Researcher: The target is a Mor transcription activator domain-containing protein from Syntrophorhabdus: MVSNSEILSRLTGDFKVVAELVGVEAALEISRTFGGLTLSIPKLSFIHREERDEEIRNAYDRGEPVRKLTLRYGLTVRQIYTILKEETRGDSK

The starting nanobody, numbered sequentially along its chain, is: QVQLVESGGGLVRPGGSLRLSCAASGSDYTFSLMGWYRQAPGKQRELVARITDDGNTKYADSVKGRFTISRDNAKNAVYLQMNSLKPEDTAVYYCNAISMGGSFDEYWGQGTQVTVSS

Predicted structure:
């Protein structure tokens, strides 16, 4: 049986740094799911905007009034509806 | 002012089909976004499908491949073709339309009942 410590010593390059940051078990799960693929790691600012937009879409789709969404997120009515329309266009890519 | 009126709901057996229609009255302009939402008793409202003024569509995962949204901009109408209906599709279906012109306005219909039962 190969230990986690032995696995970590076999890793090289950028992925070893990832394994040291998140732990060997998490790194192995990444390898099982994405091994052989190239992944782009987004900046956190991008992730937070996408999270915000997804929260807005889910809240709207379950019936929350747009007026409450504008106040909660500090956005205009125009921005809220643009977020909804942009997602719809994204599905049609 | 603007009113959305749904039609085409009803009772159908599993595997059957229904076509929902929604027409807007009181407006001659084209809506930027139109769609269908549904709400089952005791559940939150959920998106079924929406369509942009230039024909791009989004579907809930649970209806992909079975439902088709379409619109007729000249008639200010949106349609939902529902095929291969299942009991879990039972809900009140609401038409929705959004204007993104000078004033951003949202409109909802009163709903039409769809019941899928043996």
């Amino acid at each position: 049986m190969v230990s986690n410590s032995e696995i970590l010593s076999r890793l090289t390059g950028d992925f070893k740094v990832v394994a040291e940051l998140v732990g060997v078990e998490a790194a192995l799960e990444i390898s099982r799911t994405f091994g052989g693929l190239t992944l782009s790691i987004p900046k956190l600012s991008f992730i937070h905007r996408e999270e915000r937009d997804e929260e807005i879409r889910n809240a709207y789709d379950r019936g929350e009034p747009v007026r409450k969404l504008t106040l909660r997120y500090g956005l205009t009515v125009r921005q809220i509806y643009t977020i909804l329309k942009e997602e719809t266009r994204g599905d049609s890519k | 002012q603007v009113q959305l009126v749904e039609s085409g709901g009803g009772l159908v057996r599993p595997g059957g089909s229904l076509r929902l229609s929604c027409a807007a009255s009181g407006s001659d302009y084209t809506f930027s976004l139109m769609g269908w939402y549904r709400q089952a008793p005791g559940k939150q409202r959920e998106l079924v499908a929406r369509i942009t003024d230039d024909g791009n569509t989004k579907y809930a995962d649970s209806v992909k491949g079975r439902f088709t949204i379409s619109r007729d901009n000249a008639k200010n109408a949106v349609y939902l073709q529902m095929n291969s209906l299942k009991p879990e599709d039972t809900a009140v279906y609401y038409c929705n339309a959004i204007s993104m012109g000078g004033s951003f306005d949202e409109y909802w219909g009163q709903g039409t009942q769809v019941t899928v039962s043996s």

Modeller: All the structures and binding effects here are computed predictions, not laboratory measurements.

Researcher: Is predicted binding to the target diminished in the F104L variant?

Modeller: Yes, diminished. In the binder's CDR3 loop, F104 rests against target R78 and Y81. With leucine, the binder cannot be placed reliably, so there are no new contacts to explain the loss. The starting design remains the incumbent.

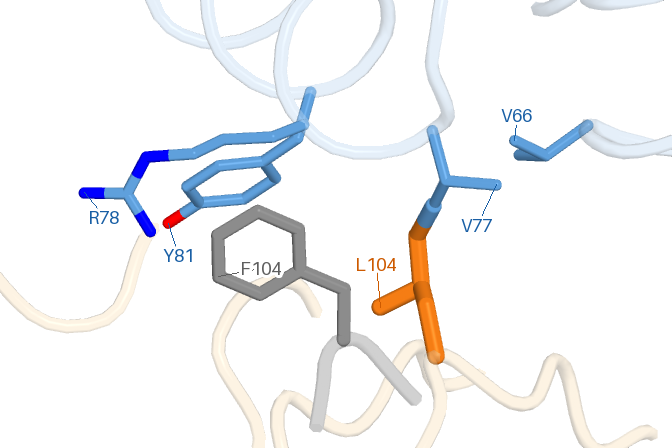
F104L, with the old side chain in gray, the new in orange, and target V66, V77, R78 and Y81 in blue. Here and below, any dashes link polar atoms that lie close in one sampled model; a bond that most other predictions lack is treated as absent in the text.

Researcher: Quick sanity check on S32E/N56L/I98L: gain, loss, or wash?

Modeller: A predicted gain, making this the incumbent. The binder shifts, and in CDR1 a marginal contact with target K85 gives way to packing against Y81. In CDR2, position 56 trades target R89 and S92 for K85, while CDR3 position 98 moves from target Y81 to V66 and V77. Those valines plausibly suit a nonpolar leucine, but no edit can be credited alone.

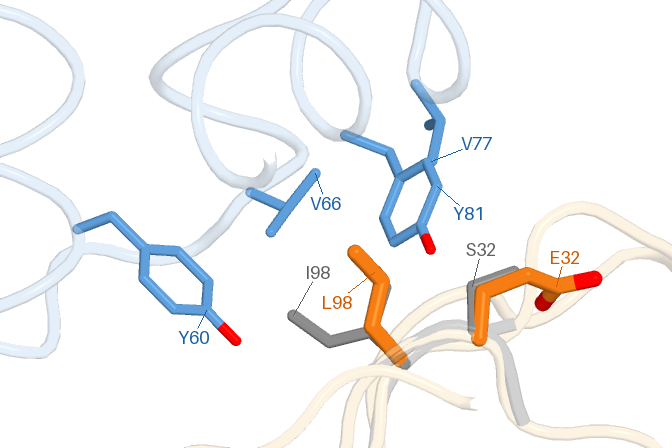
I98L and S32E, with the old binder laid onto the new pose, beside target Y60, V66, V77 and Y81.

Researcher: Tell me what E32N/E106D does to affinity for the target.

Modeller: It leaves predicted affinity about unchanged. Binder N32 stays against target Y81 and adds a hydrogen bond through its own backbone. Binder D106 preserves glutamate's bond to the target's V66 backbone, and neighbouring D105 picks up target V66 and R67. The added contacts bring no clear benefit, so neither edit is kept.

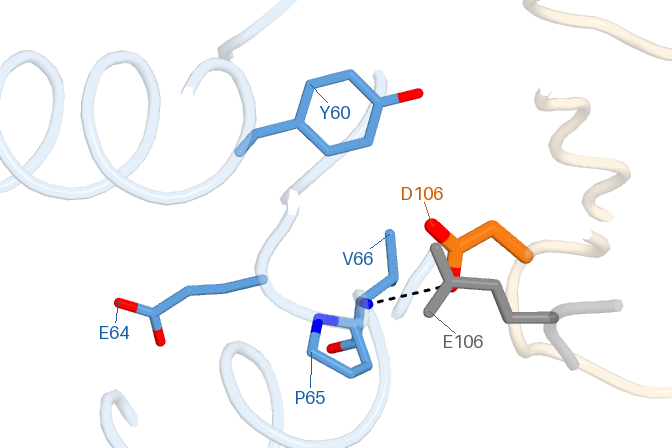
E106D beside target Y60, E64, P65 and V66.

Researcher: Is binding diminished in the G101T/E106D variant?

Modeller: No, it is predicted to be enhanced, and both edits carry forward. CDR3 position 101 has no stable target contact before or after. The shorter D106 keeps its hold on target V66 and also meets P65, while binder D105 settles against target R67. The loop may fit more closely, though neither edit's share is isolated.

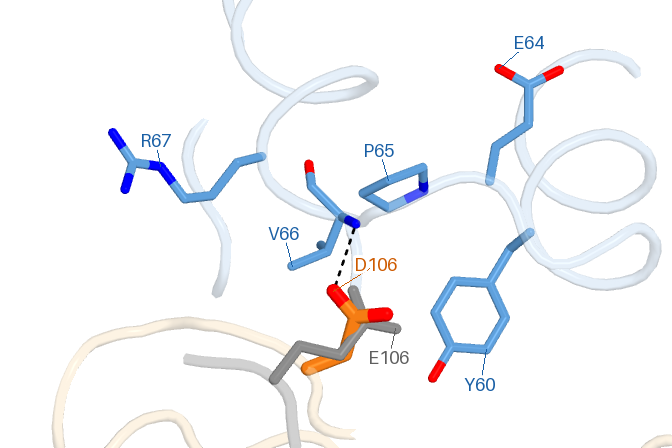
E106D beside target Y60, E64, P65, V66 and R67.

Researcher: Is L98E a gain, a loss, or a wash?

Modeller: A large predicted loss. Binder L98 lies against target V66 and Y81, and glutamate leaves no dependable binding arrangement. Burying a charge against that largely nonpolar surface is probably costly. Leucine stays.

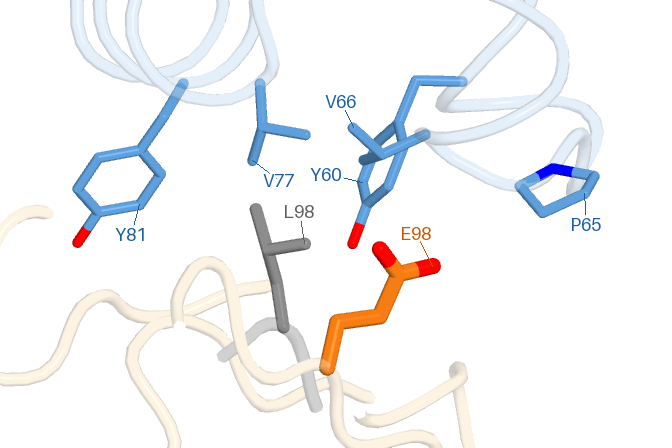
L98E among target Y60, P65, V66, V77 and Y81.

Researcher: What does K58F/D105I do to affinity?

Modeller: It lowers predicted affinity sharply, so the incumbent stands. In CDR2, K58 forms salt bridges with target D61 and E87, while binder D105 leans on target R67. The variant has no trustworthy placement. Hydrophobic side chains may be poor partners for these charged residues, but either edit could be responsible.

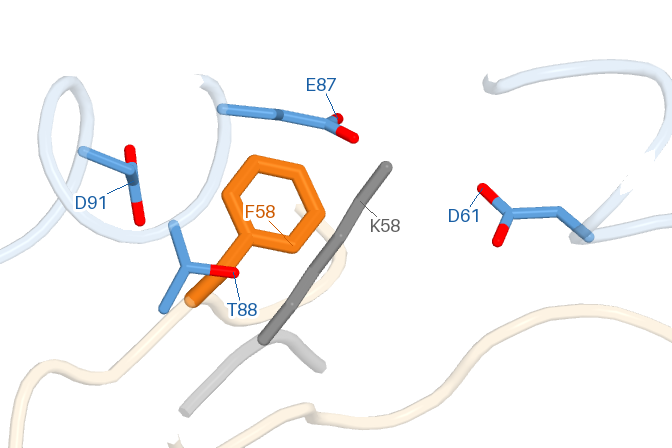
K58F near target D61, E87, T88 and D91.

Researcher: Does D53M/L56F/F104L diminish binding?

Modeller: Yes, modelled binding is diminished, and all three are dropped. CDR2 position 53 loses its faint contact with target Y81. The bulkier F56 retains target T88 and R89 but exchanges K85 for S92 and K93. Binder L104 only brushes target V77, which binder M100 also releases. Looser packing there may contribute, although the edits cannot be separated.

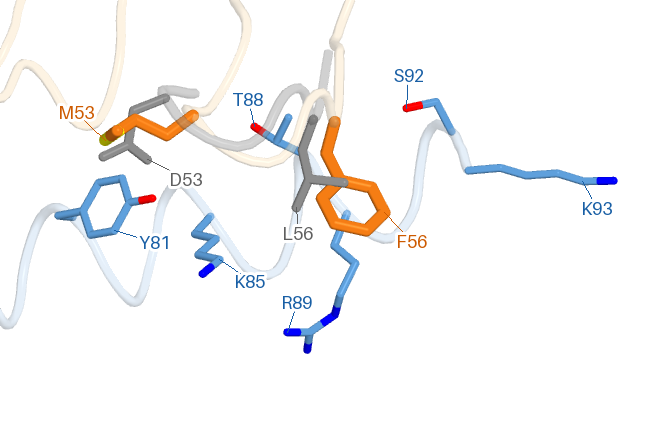
L56F and D53M with target Y81, K85, T88, R89, S92 and K93.

Researcher: Quick check on M100V: gain, loss, or wash?

Modeller: A computed gain, and V100 joins the incumbent. Methionine at this CDR3 position touches target V77, R78 and Y81, and valine holds the latter two. The contacts alone don't explain the improvement, but a compact, branched side chain may give up less flexibility on binding.

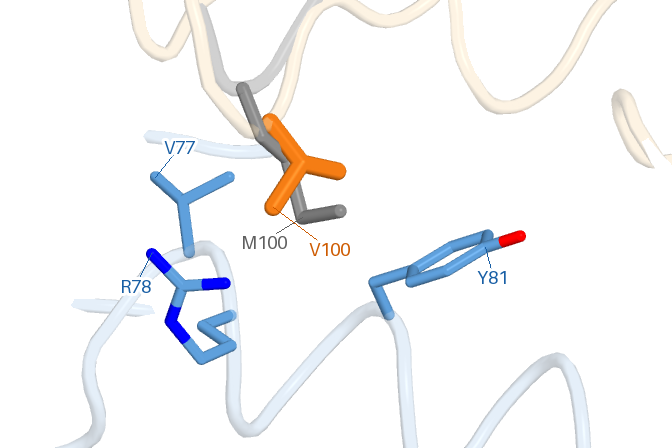
M100V beside target V77, R78 and Y81.

Researcher: Tell me what K58E does to affinity.

Modeller: Expected affinity stays about the same, so K58 remains. Reversing the charge removes the salt bridges to target D61 and E87, leaving a glancing contact with L84. Meanwhile, the binder's framework Y37 switches its hydrogen bond from the target's Y60 backbone to D61, and binder N96 and D106 meet target Y60. Those adjustments may compensate, or the bridges may contribute little.

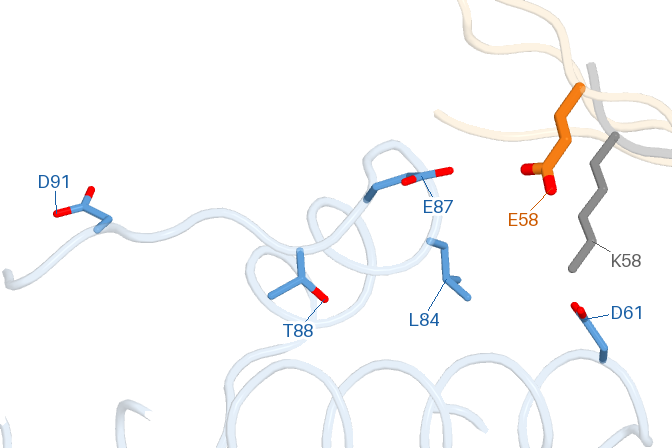
K58E with target D61, L84, E87, T88 and D91.

Researcher: Is binding diminished with D106H?

Modeller: Yes, the prediction is weaker binding, so D106 stays. Aspartate fits against target P65 and V66 and hydrogen-bonds to the V66 backbone. Histidine gives that up to lie against target Y60. Despite new contacts elsewhere, the ring seems a poor substitute for a carboxylate that can accept a backbone hydrogen bond.

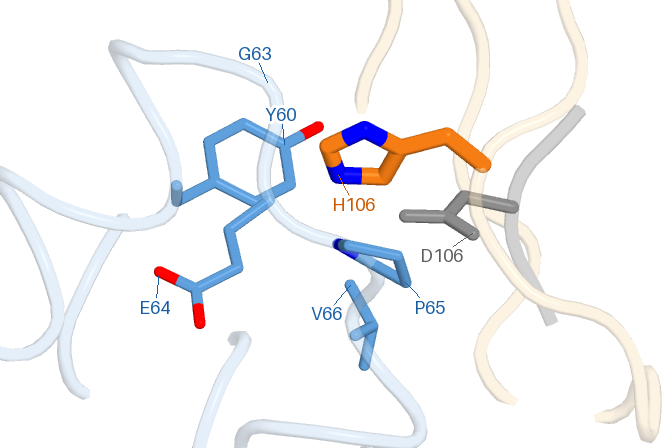
D106H near target Y60, G63, E64, P65 and V66.

Researcher: And D105Q: gain, loss, or wash?

Modeller: A predicted wash, leaving the incumbent as it is. Glutamine loses aspartate's salt bridge with target R67 but still lies alongside that arginine. This suggests that the contact matters more than the charge.

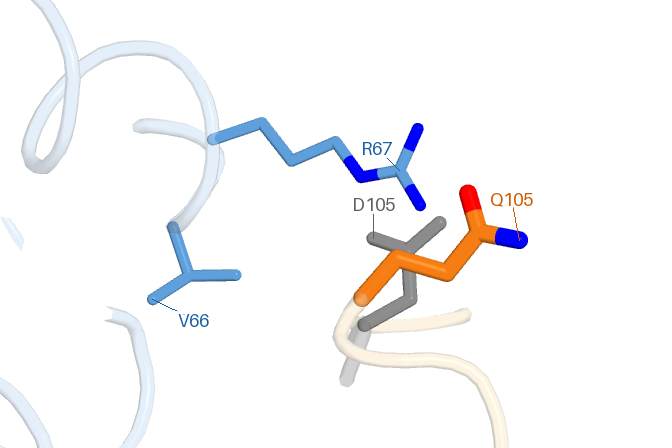
D105Q beside target V66 and R67.

Researcher: What does F104E do to affinity for the target?

Modeller: It raises predicted affinity, and the edit is kept. Glutamate maintains phenylalanine's contact with target V77, and its backbone now hydrogen-bonds to target R67. A negative charge near that arginine may help position the loop. Leucine offers no such charge, although it appears in different sequence backgrounds.

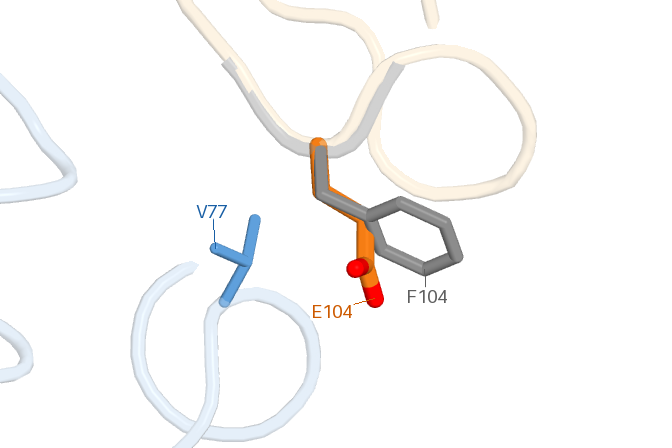
F104E beside target V77.

Researcher: Is binding diminished in the L56D/D105V variant?

Modeller: Yes, greatly, according to the prediction, and neither edit is retained. Binder L56 spans target K85, T88 and R89, whereas aspartate merely grazes K85. Binder position 105 abandons target R67, salt bridge included, for V66 and V77. Both losses could matter. Leucine may suit the long hydrocarbon stems of lysine and arginine, so a basic patch need not favor an acid.

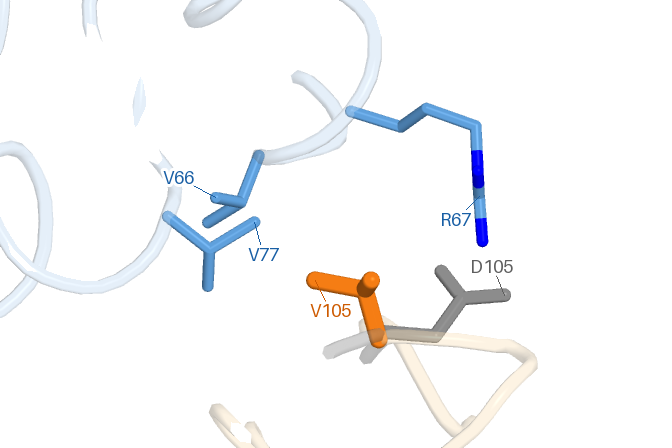
D105V with target V66, R67 and V77.

Researcher: Sanity check on R50A/L98E: gain, loss, or wash?

Modeller: A large computed loss, with no reliable placement, so the incumbent holds. In CDR2, R50 forms a salt bridge with target D61 and hydrogen-bonds to target T88 and the L84 backbone, which alanine's side chain cannot do. Binder L98 touches target V66. Since L98E is already very damaging alone, the cost of R50A remains unknown.

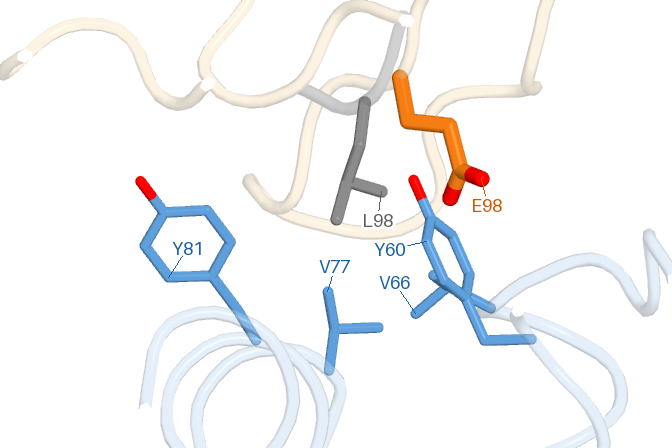
L98E among target Y60, V66, V77 and Y81.

Researcher: Tell me what D105G does to affinity.

Modeller: It lowers modelled affinity, so D105 stays. Glycine loses both the packing and the salt bridge with target R67 and scarcely reaches V66. The backbones of binder S103 and E104 also lose their bonds to that arginine. Given that glutamine is tolerated, the likely problem is the missing side chain or a floppier loop.

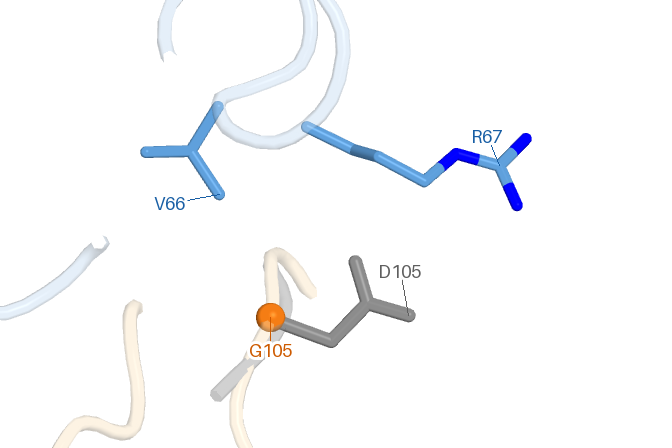
D105G beside target V66 and R67.

Researcher: Does T57D/K58R/D106E diminish binding?

Modeller: Yes, predicted binding falls, and the incumbent is unchanged. CDR2 position 57 loses its slight contacts with target T88 and D91. Binder R58 keeps lysine's charge but not its salt bridge to target D61. Binder E106 still bonds to target V66 but lets go of P65, and contacts with target R67 thin out. These losses may add up, with no single edit clearly to blame.

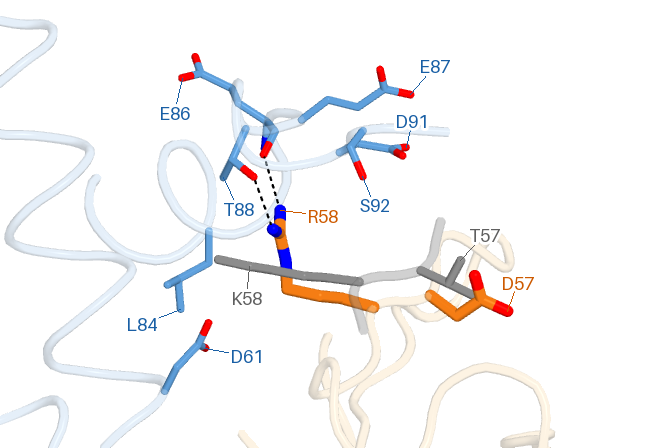
K58R and T57D near target D61, L84, E87, T88 and D91.

Researcher: Which design comes out best overall?

Modeller: The one carrying S32E/N56L/I98L/M100V/G101T/F104E/E106D. It is predicted to bind far better than the start, with moderate confidence in its interface. Its sequence is: QVQLVESGGGLVRPGGSLRLSCAASGSDYTFELMGWYRQAPGKQRELVARITDDGLTKYADSVKGRFTISRDNAKNAVYLQMNSLKPEDTAVYYCNALSVTGSEDDYWGQGTQVTVSS

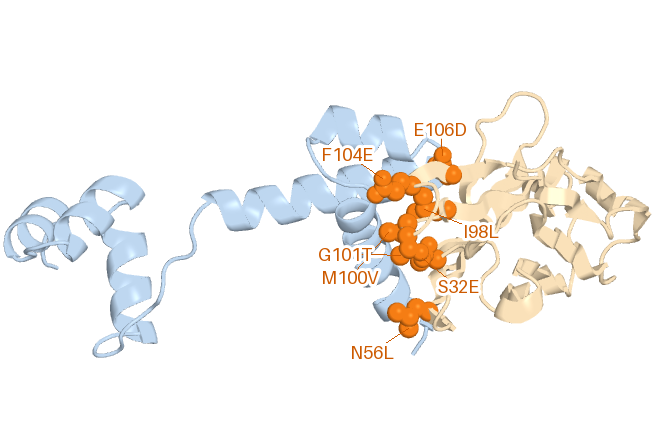
The whole final complex, with the target pale blue, the binder pale orange, and side chains that differ from the start as orange spheres.

Researcher: What does this target want from a binder?

Modeller: The predictions favor nonpolar side chains against target V66, V77 and Y81, with leucine at binder position 98 and compact valine at 100. Further along CDR3, they favor a polar, acidic stretch facing target P65, V66 and R67: glutamate at 104, aspartate or glutamine at 105, and aspartate at 106 to bond with the target backbone.

Elsewhere, binder E32 meets target Y81, binder L33 covers target Y60, Y81 and L84, and framework Y37 and L47 sit against target D61. Binder R50 links target D61, L84 and T88, while binder L56 lies across target K85, T88 and R89. These look worth preserving, though no variant isolates their contributions.

The predictions disfavor glutamate at binder position 98 especially, and also leucine at 104, glycine at 105 and histidine at 106. Salt bridges from 58 or 105 can be lost with little expected effect on binding, so close packing and backbone hydrogen bonds appear to be better guides here than charge pairing alone.